# Interface mutations in a minibinder against a nucleotidyl transferase domain protein

The target is a polymerase nucleotidyl transferase domain-containing protein, and the sequence shown may represent one domain of it. Its binding site spans helices, strands and loops, with hydrophobic patches set among charged side chains.

Target sequence: MGKTKTALDKEQVVRRTVERLREKIRVQEVILFGSRARGEGDEWSDLDLAVISPDFARMSHRRVMDLLVDVALAVDSSVEIRPYTPQDLKEARPTNFLGHIVAEGKVVYKDGRFRLAVRRSDRYEPAGR

Starting minibinder, 93 residues: MIEIEIREVDPDEVPDFSEKPKPKLLPDGWYQIFVSYAVITKDKKKVFRAAIVNVKKEQVFAFFKNRKPVLQKKKGLKVVHVNILGDPDIEEQ

Predicted complex (target, then binder):
């Protein structure tokens, strides 16, 4: 019961975040990590998303910040978006933070598809869409 | 519980994301990390701020995980978002 409500909250935030980002950049992959990925967070915990986009490599620091702030404010201020490039993903190692994200996180979007559909909640989700 | 030293800098001195600066390991086992963060005033104005953060090697990942609440507590401001520039490779010695 609590897991079902938590799964819906994460799914909605992830979908809205990706939809807003795709208005401005290509989104290659999104990895959910942190306490909410492990089911340990509460309603005040941030939702940690690593977003992999090739477009970040061509953006100034100010433009990235402006985009991410606008998305977080439009979706949910508890969302923390960590911008990474595909090159960062290639260079990820167990000894840097992105490597920990890859090892402990859950891929929730990749190659144009949400991976939330693989979970039980996606197959049995009420028609709230 | 995460001990950091923060020095505010001009946002124009922070390297662009496209340059991907590497955090610098200082002689005493501290990492020097560039961060930028945004605060939103009650008038809905975005204010961009930048800092150099020194963090002990053993606390770098804890800072990466908890950067927003750590900065909020240290600065006494409502922080909406934080970007950390670079991803140090914390190899065990």
């Amino acid at each position: 019961m609590g897991k079902t409500k938590t799964a819906l909250d994460k799914e909605q935030v992830v979908r809205r975040t990706v939809e807003r980002l795709r208005e401005k950049i290509r989104v290659q992959e999104v990895i959910l990590f942190g306490s909410r990925a492990r089911g340990e967070g509460d309603e005040w915990s941030d939702l940690d998303l690593a977003v992999i986009s090739p477009d970040f490599a061509r953006m100034s620091h100010r433009r990235v910040m402006d985009l991410l702030v606008d998305v977080a404010l439009a979706v949910d201020s508890s969302v923390e978006i960590r911008p990474y490039t595909p090159q960062d993903l290639k260079e990820a190692r167990p000894t840097n933070f992105l490597g920990h994200i890859v090892a402990e996180g859950k891929v929730v979007y990749k190659d144009g598809r949400f991976r939330l559909a693989v979970r039980r909640s996606d197959r049995y989700e009420p028609a709230g869409r | 519980m995460i001990e950091i030293e923060i020095r505010e800098v001009d946002p124009d001195e922070v390297p662009d994301f496209s340059e991907k600066p590497k955090p610098k390991l200082l002689p005493d086992g501290w990492y020097q990390i560039f961060v930028s963060y945004a605060v939103i005033t009650k008038d809905k104005k975005k204010v961009f701020r930048a800092a150099i953060v020194n963090v002990k090697k053993e606390q770098v990942f804890a800072f990466f995980k908890n950067r927003k609440p750590v900065l909020q507590k240290k600065k006494g401001l409502k922080v909406v978002h934080v970007n950390i520039l670079g991803d140090p490779d914390i190899e065990e010695q």

All structures, and all judgments of whether a mutation increases, reduces or maintains binding, come from computation rather than measurement. Each step is compared with the parent, the best design up to that point, and its mutations carry forward only if it improves on that parent. Mutations always refer to the binder.

## The binder's sheet and the target helix around M65

In step 1, A38L/F64M is predicted to strengthen binding and becomes the parent. On binder strand 3, A38 only grazes target M65 and V69, whereas the longer leucine rests against both. In the binder's helix, M64 keeps the phenylalanine's contact with target F97 and its backbone hydrogen bond to target R82. Better hydrophobic filling may outweigh the loss of binder K46's salt bridges to target D66 and D70, but neither mutation can be credited alone.

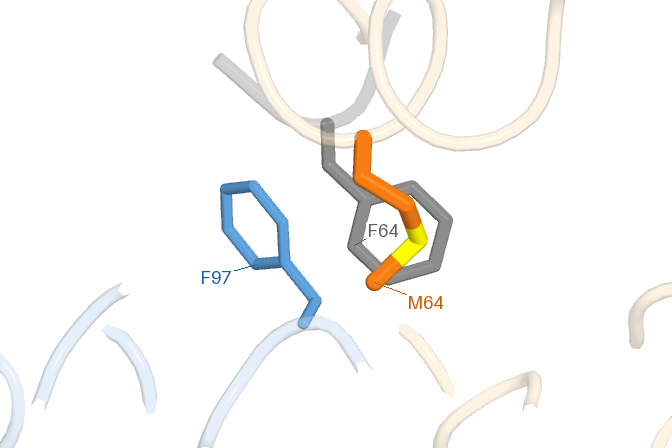
F64M beside target F97, with the old side chain in gray, the new one in orange and the target in blue. Dashes in these pictures mark polar contacts in a single prediction; the text goes by what most predictions agree on, which may be fewer bonds.

Computed binding goes down with K20R/F48Q in step 2, and the parent stays. In a binder loop, arginine preserves the lysine's salt bridge to target D88. On strand 4, F48 lies across target H61, R62 and M65, while glutamine reaches only M65. Losing the broad aromatic surface seems the likelier cause.

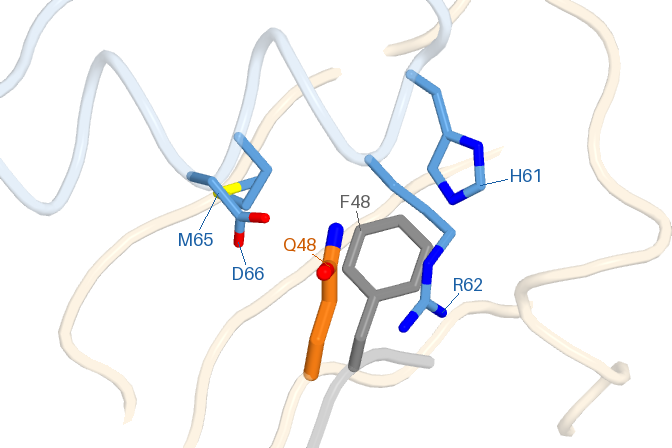
F48Q with target H61, R62, M65 and D66.

Step 3, S36D/L38A, leaves predicted binding about the same and is not carried forward. Alanine gives up the leucine's packing against target M65 and V69. Nearby on strand 3, aspartate keeps the serine's contact with target H61, adds a hydrogen bond to it and also meets target M65. The gain and loss may cancel, or both may be small.

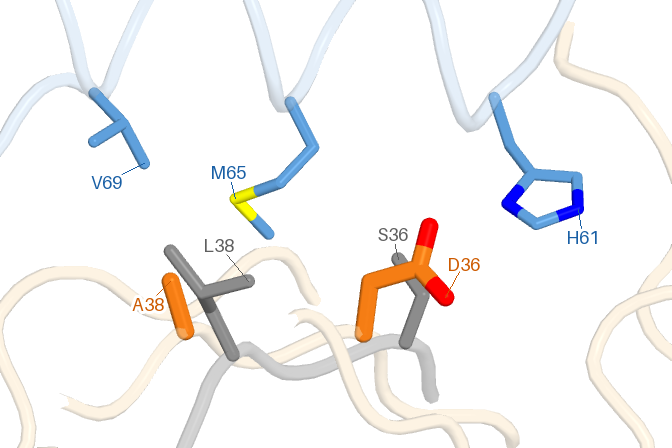
S36D/L38A with target H61, M65 and V69.

With P15N/L38F/F61T in step 4, the design is less likely to bind, by the model, and is set aside. F38 retains the leucine's contacts and extends to target D66, placing a nonpolar ring against a charged residue. In the binder's helix, F61 lies against target T95, N96 and F97, a loop that the small threonine fails to engage. Binder N15 also loses the proline's faint contact with target H61. Any of these changes could contribute.

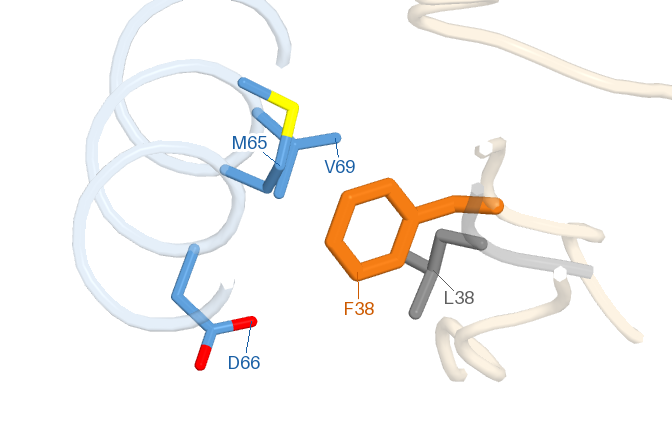
L38F with target M65, D66 and V69.

## The binder's loops and the flanks of the site

Step 5, L38F/P88E, is predicted to weaken binding and is dropped. Where loop residue P88 only brushes target T95, N96 and F97, glutamate packs against target Y84 and F97 and hydrogen-bonds to Y84. However, F38 again meets target D66, and binder F17 loses contact with target F56 and V64. The new polar contact may not repay the hydrophobic packing lost elsewhere.

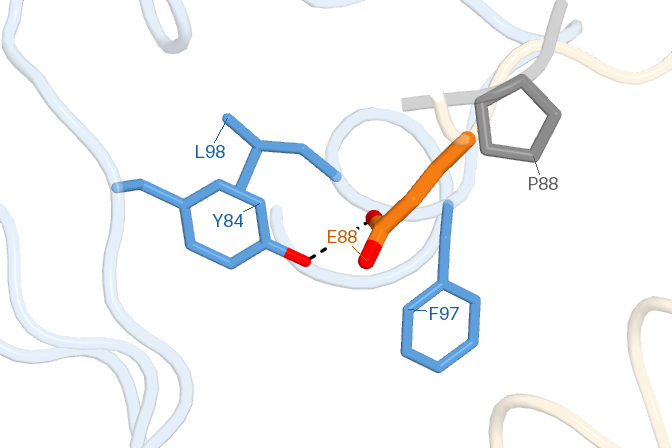
P88E with target Y84, F97 and L98.

In step 6, F17I/R67D/D89S sends computed binding sharply down, so the parent is retained. Binder F17 sits among target F56, H61, V64 and P83, and the smaller isoleucine keeps only V64 and P83. In the binder's helix, R67 pairs with target E80 despite the like charge of target R82; aspartate reverses this, pairing with R82 while lying near E80. Binder S89 hydrogen-bonds to the backbone of target T95 but lacks the aspartate's salt bridge to target R93. The large drop may combine losses in packing and charge pairing.

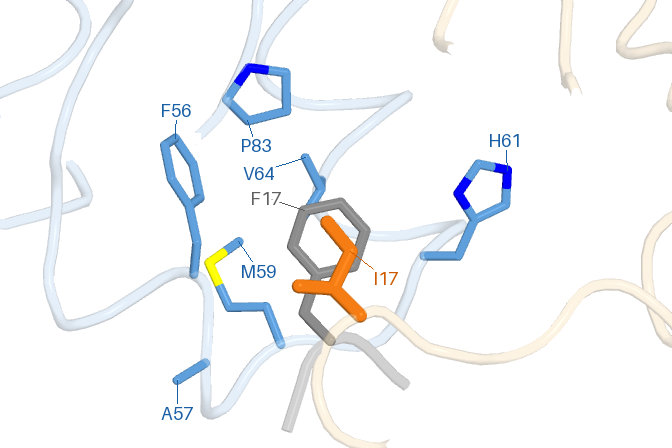
F17I with target F56, H61, V64 and P83.

The V14A/L38F design of step 7 is less likely to bind, by the model, and is not kept. Alanine removes a marginal loop contact with target H61. F38 once more reaches target D66, while binder F17 loses target V64 and binder H81 loses target M65. L38F has now accompanied a decline with three different sets of partners, suggesting that the ring suits this position poorly.

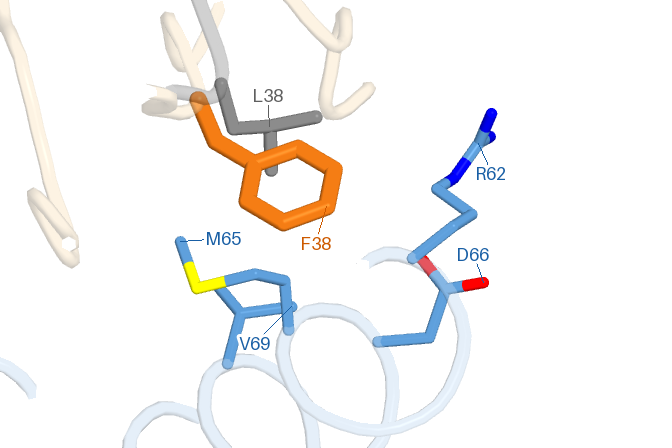
L38F with target R62, M65, D66 and V69.

Predicted binding is essentially unchanged by K20Y/E91R in step 8, and the parent stands. Tyrosine trades the lysine's salt bridge with target D88 for packing and a hydrogen bond at target H61. Near the binder's C terminus, R91 still touches target T95, but replaces the glutamate's attraction to target R93 with a like-charge approach. These salt bridges may be worth little, or the new tyrosine contacts may compensate.

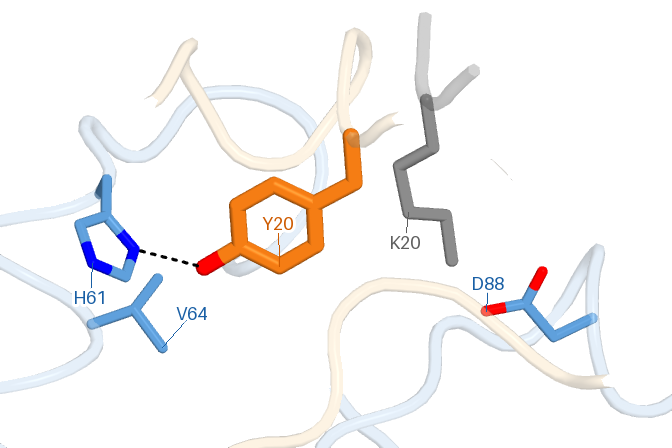
K20Y with target H61, V64 and D88.

## The target strand around R82 and its surroundings

In step 9, H81I/D89E is predicted to weaken binding and is discarded. On binder strand 5, H81 packs against target M65, V69 and I81 and hydrogen-bonds to the backbone of that isoleucine. Its nonpolar replacement contacts target M65, L68 and V69 but cannot make this bond. Binder E89 preserves the aspartate's polar links to target R93 and T95, though it leaves target N96, so the histidine is the more probable loss.

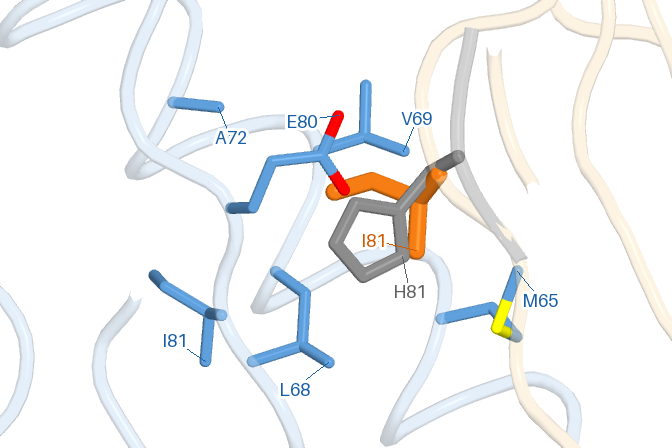
H81I with target M65, L68, V69 and I81.

Computed binding holds roughly steady with K20L/R67A in step 10, which is not adopted. Neither new side chain makes a lasting contact, so the salt bridges to target D88 and E80 disappear, along with the repulsion between binder R67 and target R82. Both original residues appear dispensable, as is common when water competes for charged groups.

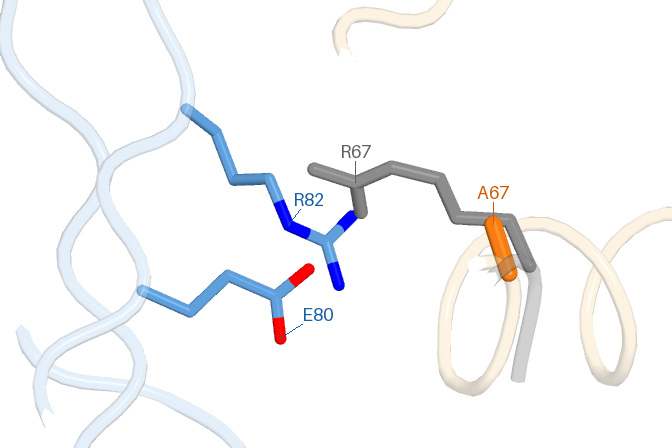
R67A with target E80 and R82.

Step 11, F48A/R67E/K68S, lowers computed binding and leaves the parent in place. Alanine retains only target R62 from the patch covered by binder F48. In the binder's helix, E67 pairs with target R82 instead of E80, and S68 loses the lysine's glancing contact with target E80. The missing ring is a plausible cause, as in step 2, although binder H81 also loses its hydrogen bond to the target backbone.

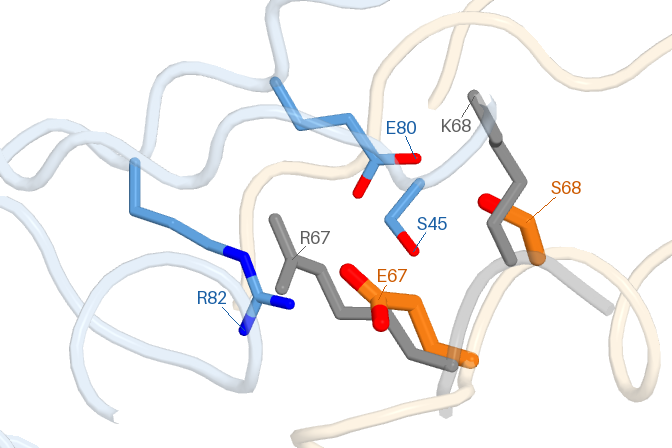
R67E/K68S with target S45, E80 and R82.

In step 12, D16E/K20E makes the design less likely to bind, by the model, and is dropped. Neither glutamate engages the target, whereas binder D16 touches target S60 and binder K20 pairs with target D88. Since steps 8 and 10 tolerate losing that salt bridge, a better explanation may be a shift in the loop, with binder F17 withdrawing from target F56 and V64.

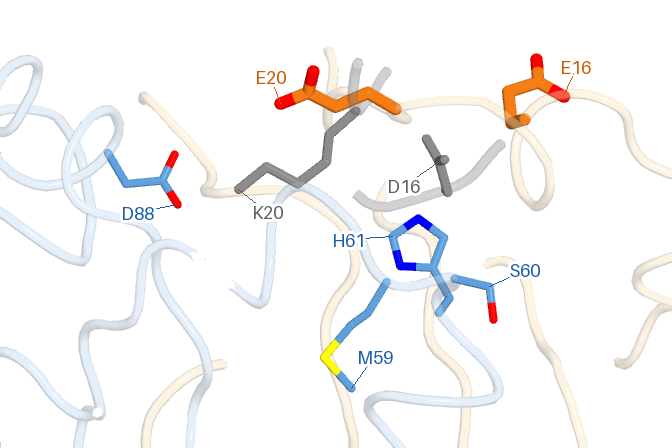
D16E/K20E with target M59, S60, H61 and D88.

Y37W/R67L, in step 13, is predicted to weaken binding and is not retained. On strand 3, tryptophan skims target M65 just as tyrosine does. Leucine keeps the arginine's packing against target R82 but loses the salt bridge to target E80. That loss is tolerated in step 10, so the contacts do not readily explain this result.

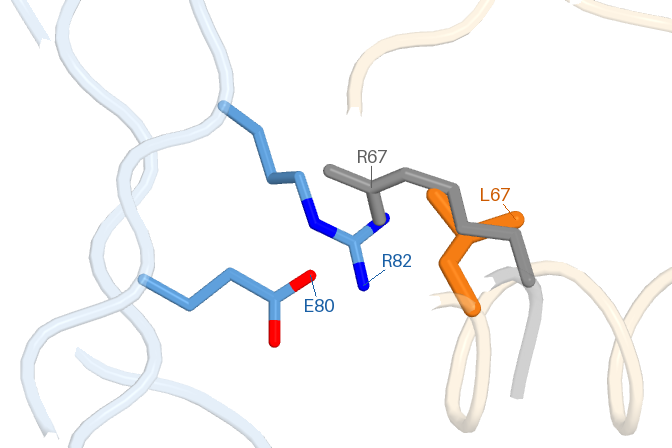
R67L with target E80 and R82.

With L38M/N83W in step 14, computed binding falls steeply and the parent remains. Methionine keeps the leucine's contact with target V69 but not M65. On strand 5, N83 touches target M65 and P83, whereas tryptophan lies against target M65, L68 and V69. Binder M64 loses its backbone hydrogen bond to target R82, and binder F48 leaves target H61. The bulky indole may be displacing neighboring parts of the interface.

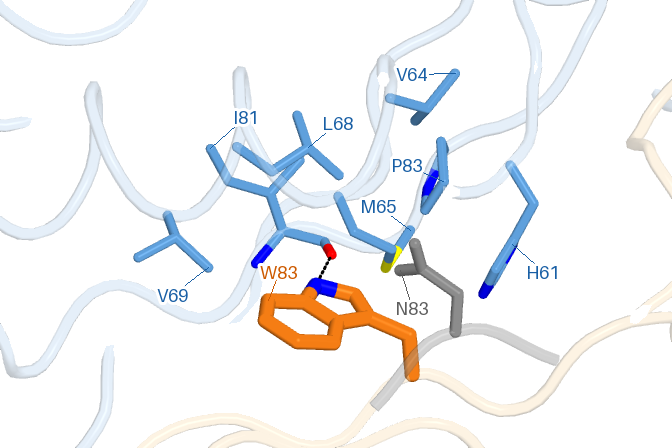
N83W with target M65, L68, V69 and P83.

## The target surfaces around H61 and F97

In step 15, V14Y/D16N raises computed binding and becomes the parent. Tyrosine, like valine, scarcely reaches target H61. N16 exchanges the aspartate's contact with target S60 for a backbone hydrogen bond to target H61. Binder P11 loses its bond to that histidine, but binder P15 gains one between backbones, binder S18 bonds to the backbone of target A57, and binder F17 reaches target T85. The benefit may come from reseating the loop as a whole.

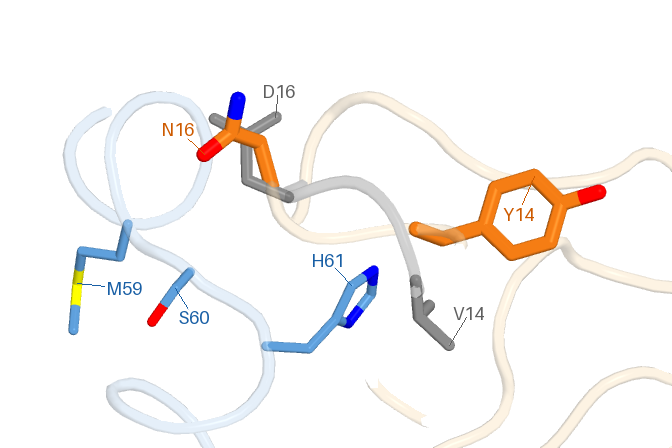
V14Y/D16N with target M59, S60 and H61.

Step 16, F48D/I90L, is predicted to weaken binding and is set aside. Aspartate forms a salt bridge with target R62, but gives up the ring's packing against target H61 and M65 and lies near the negative target D66. Binder L90 keeps the isoleucine's main-chain hydrogen bond with target T95. A charge pair seems a poor substitute for aromatic coverage here, though binder D87 also loses its bond to the backbone of target F97.

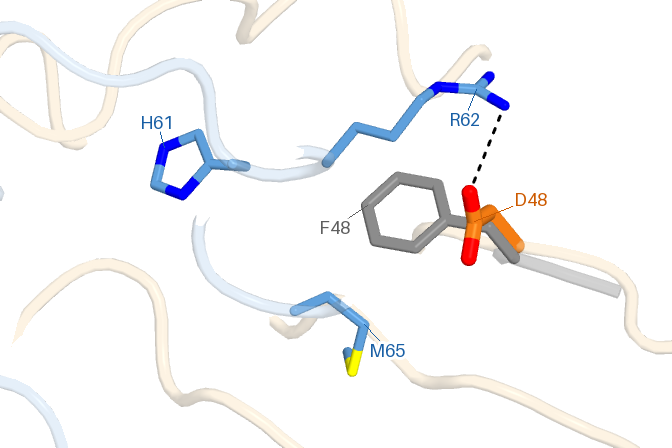
F48D with target H61, R62 and M65.

The L38A/M64Y design of step 17 is far less likely to bind, by the model, and is discarded. Tyrosine preserves the methionine's contacts, adds packing against target R82 and hydrogen-bonds to target Y84. Alanine largely releases target M65 and V69, while binder K65 loses its backbone bond to target R82 and its packing against target H100. Because L38A is tolerated in step 3, the tyrosine may fit badly, although S36D could have masked the alanine's cost there.

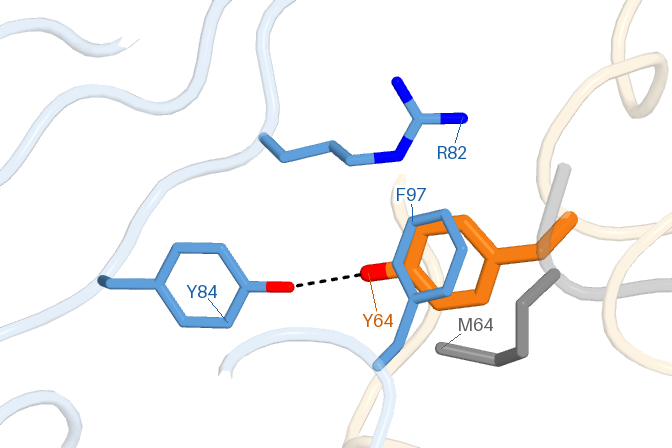
M64Y with target R82, Y84 and F97.

In step 18, S36K/F48Y/K65E is predicted to strengthen binding and is adopted. The long lysine side chain lies against target H61 and M65, where serine only grazes M65. Y48 keeps a ring on target R62 and M65, leaves H61 and adds a hydrogen bond to target D66. In the binder's helix, E65 gives up the lysine's links to target R82 and H100, stays on F97, reaches F33 and G34, and forms a salt bridge with target R38. Each mutation offers complementary chemistry, but their contributions cannot be separated.

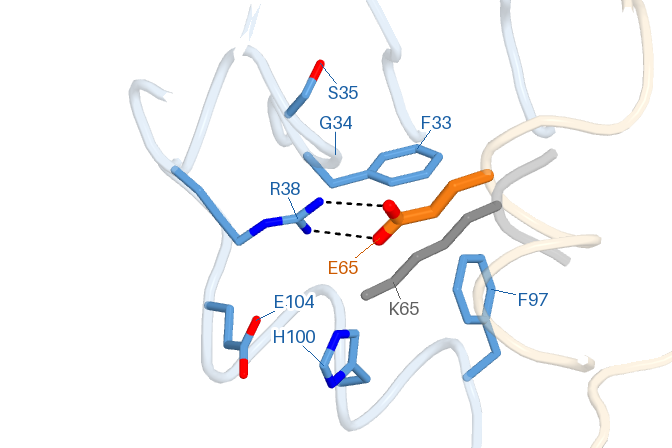
K65E with target F33, G34, R38, F97 and H100.

## The whole interface

The best design is that of step 18, combining V14Y/D16N/S36K/A38L/F48Y/F64M/K65E. Its predicted binding is far better than that of the starting design, and its interface is modelled with confidence.

Final sequence: MIEIEIREVDPDEYPNFSEKPKPKLLPDGWYQIFVKYLVITKDKKKVYRAAIVNVKKEQVFAFMENRKPVLQKKKGLKVVHVNILGDPDIEEQ

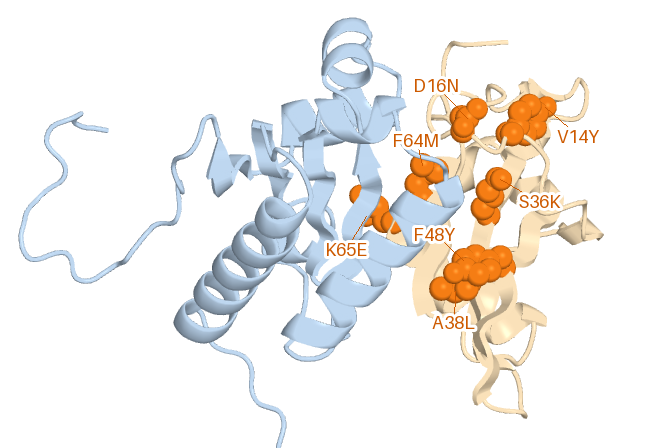
The final complex, with the target in pale blue, the binder in pale orange and side chains that differ from the start as orange spheres.

Because every step combines mutations, preferences at single positions are inferences. The predictions favor covering the target helix from H61 to V69 with well-sized side chains: an aromatic ring at binder position 48, where tyrosine can also bond to target D66, leucine at 38 and phenylalanine at 17. They also favor histidine at binder position 81, a compact residue at 83, and a loop around 15 to 19 whose backbone can bond to target M59 and H61.

Toward target F97, the favored binder has phenylalanine at 61, flexible methionine at 64, glutamate at 65 facing target R38, and aspartate at 89 facing target R93. The salt bridges from binder positions 20 and 67 appear to matter less. The predictions argue against small or nonaromatic polar residues at binder position 48, and against phenylalanine at 38, tyrosine at 64 or tryptophan at 83, whose added local contacts come with losses elsewhere in the interface.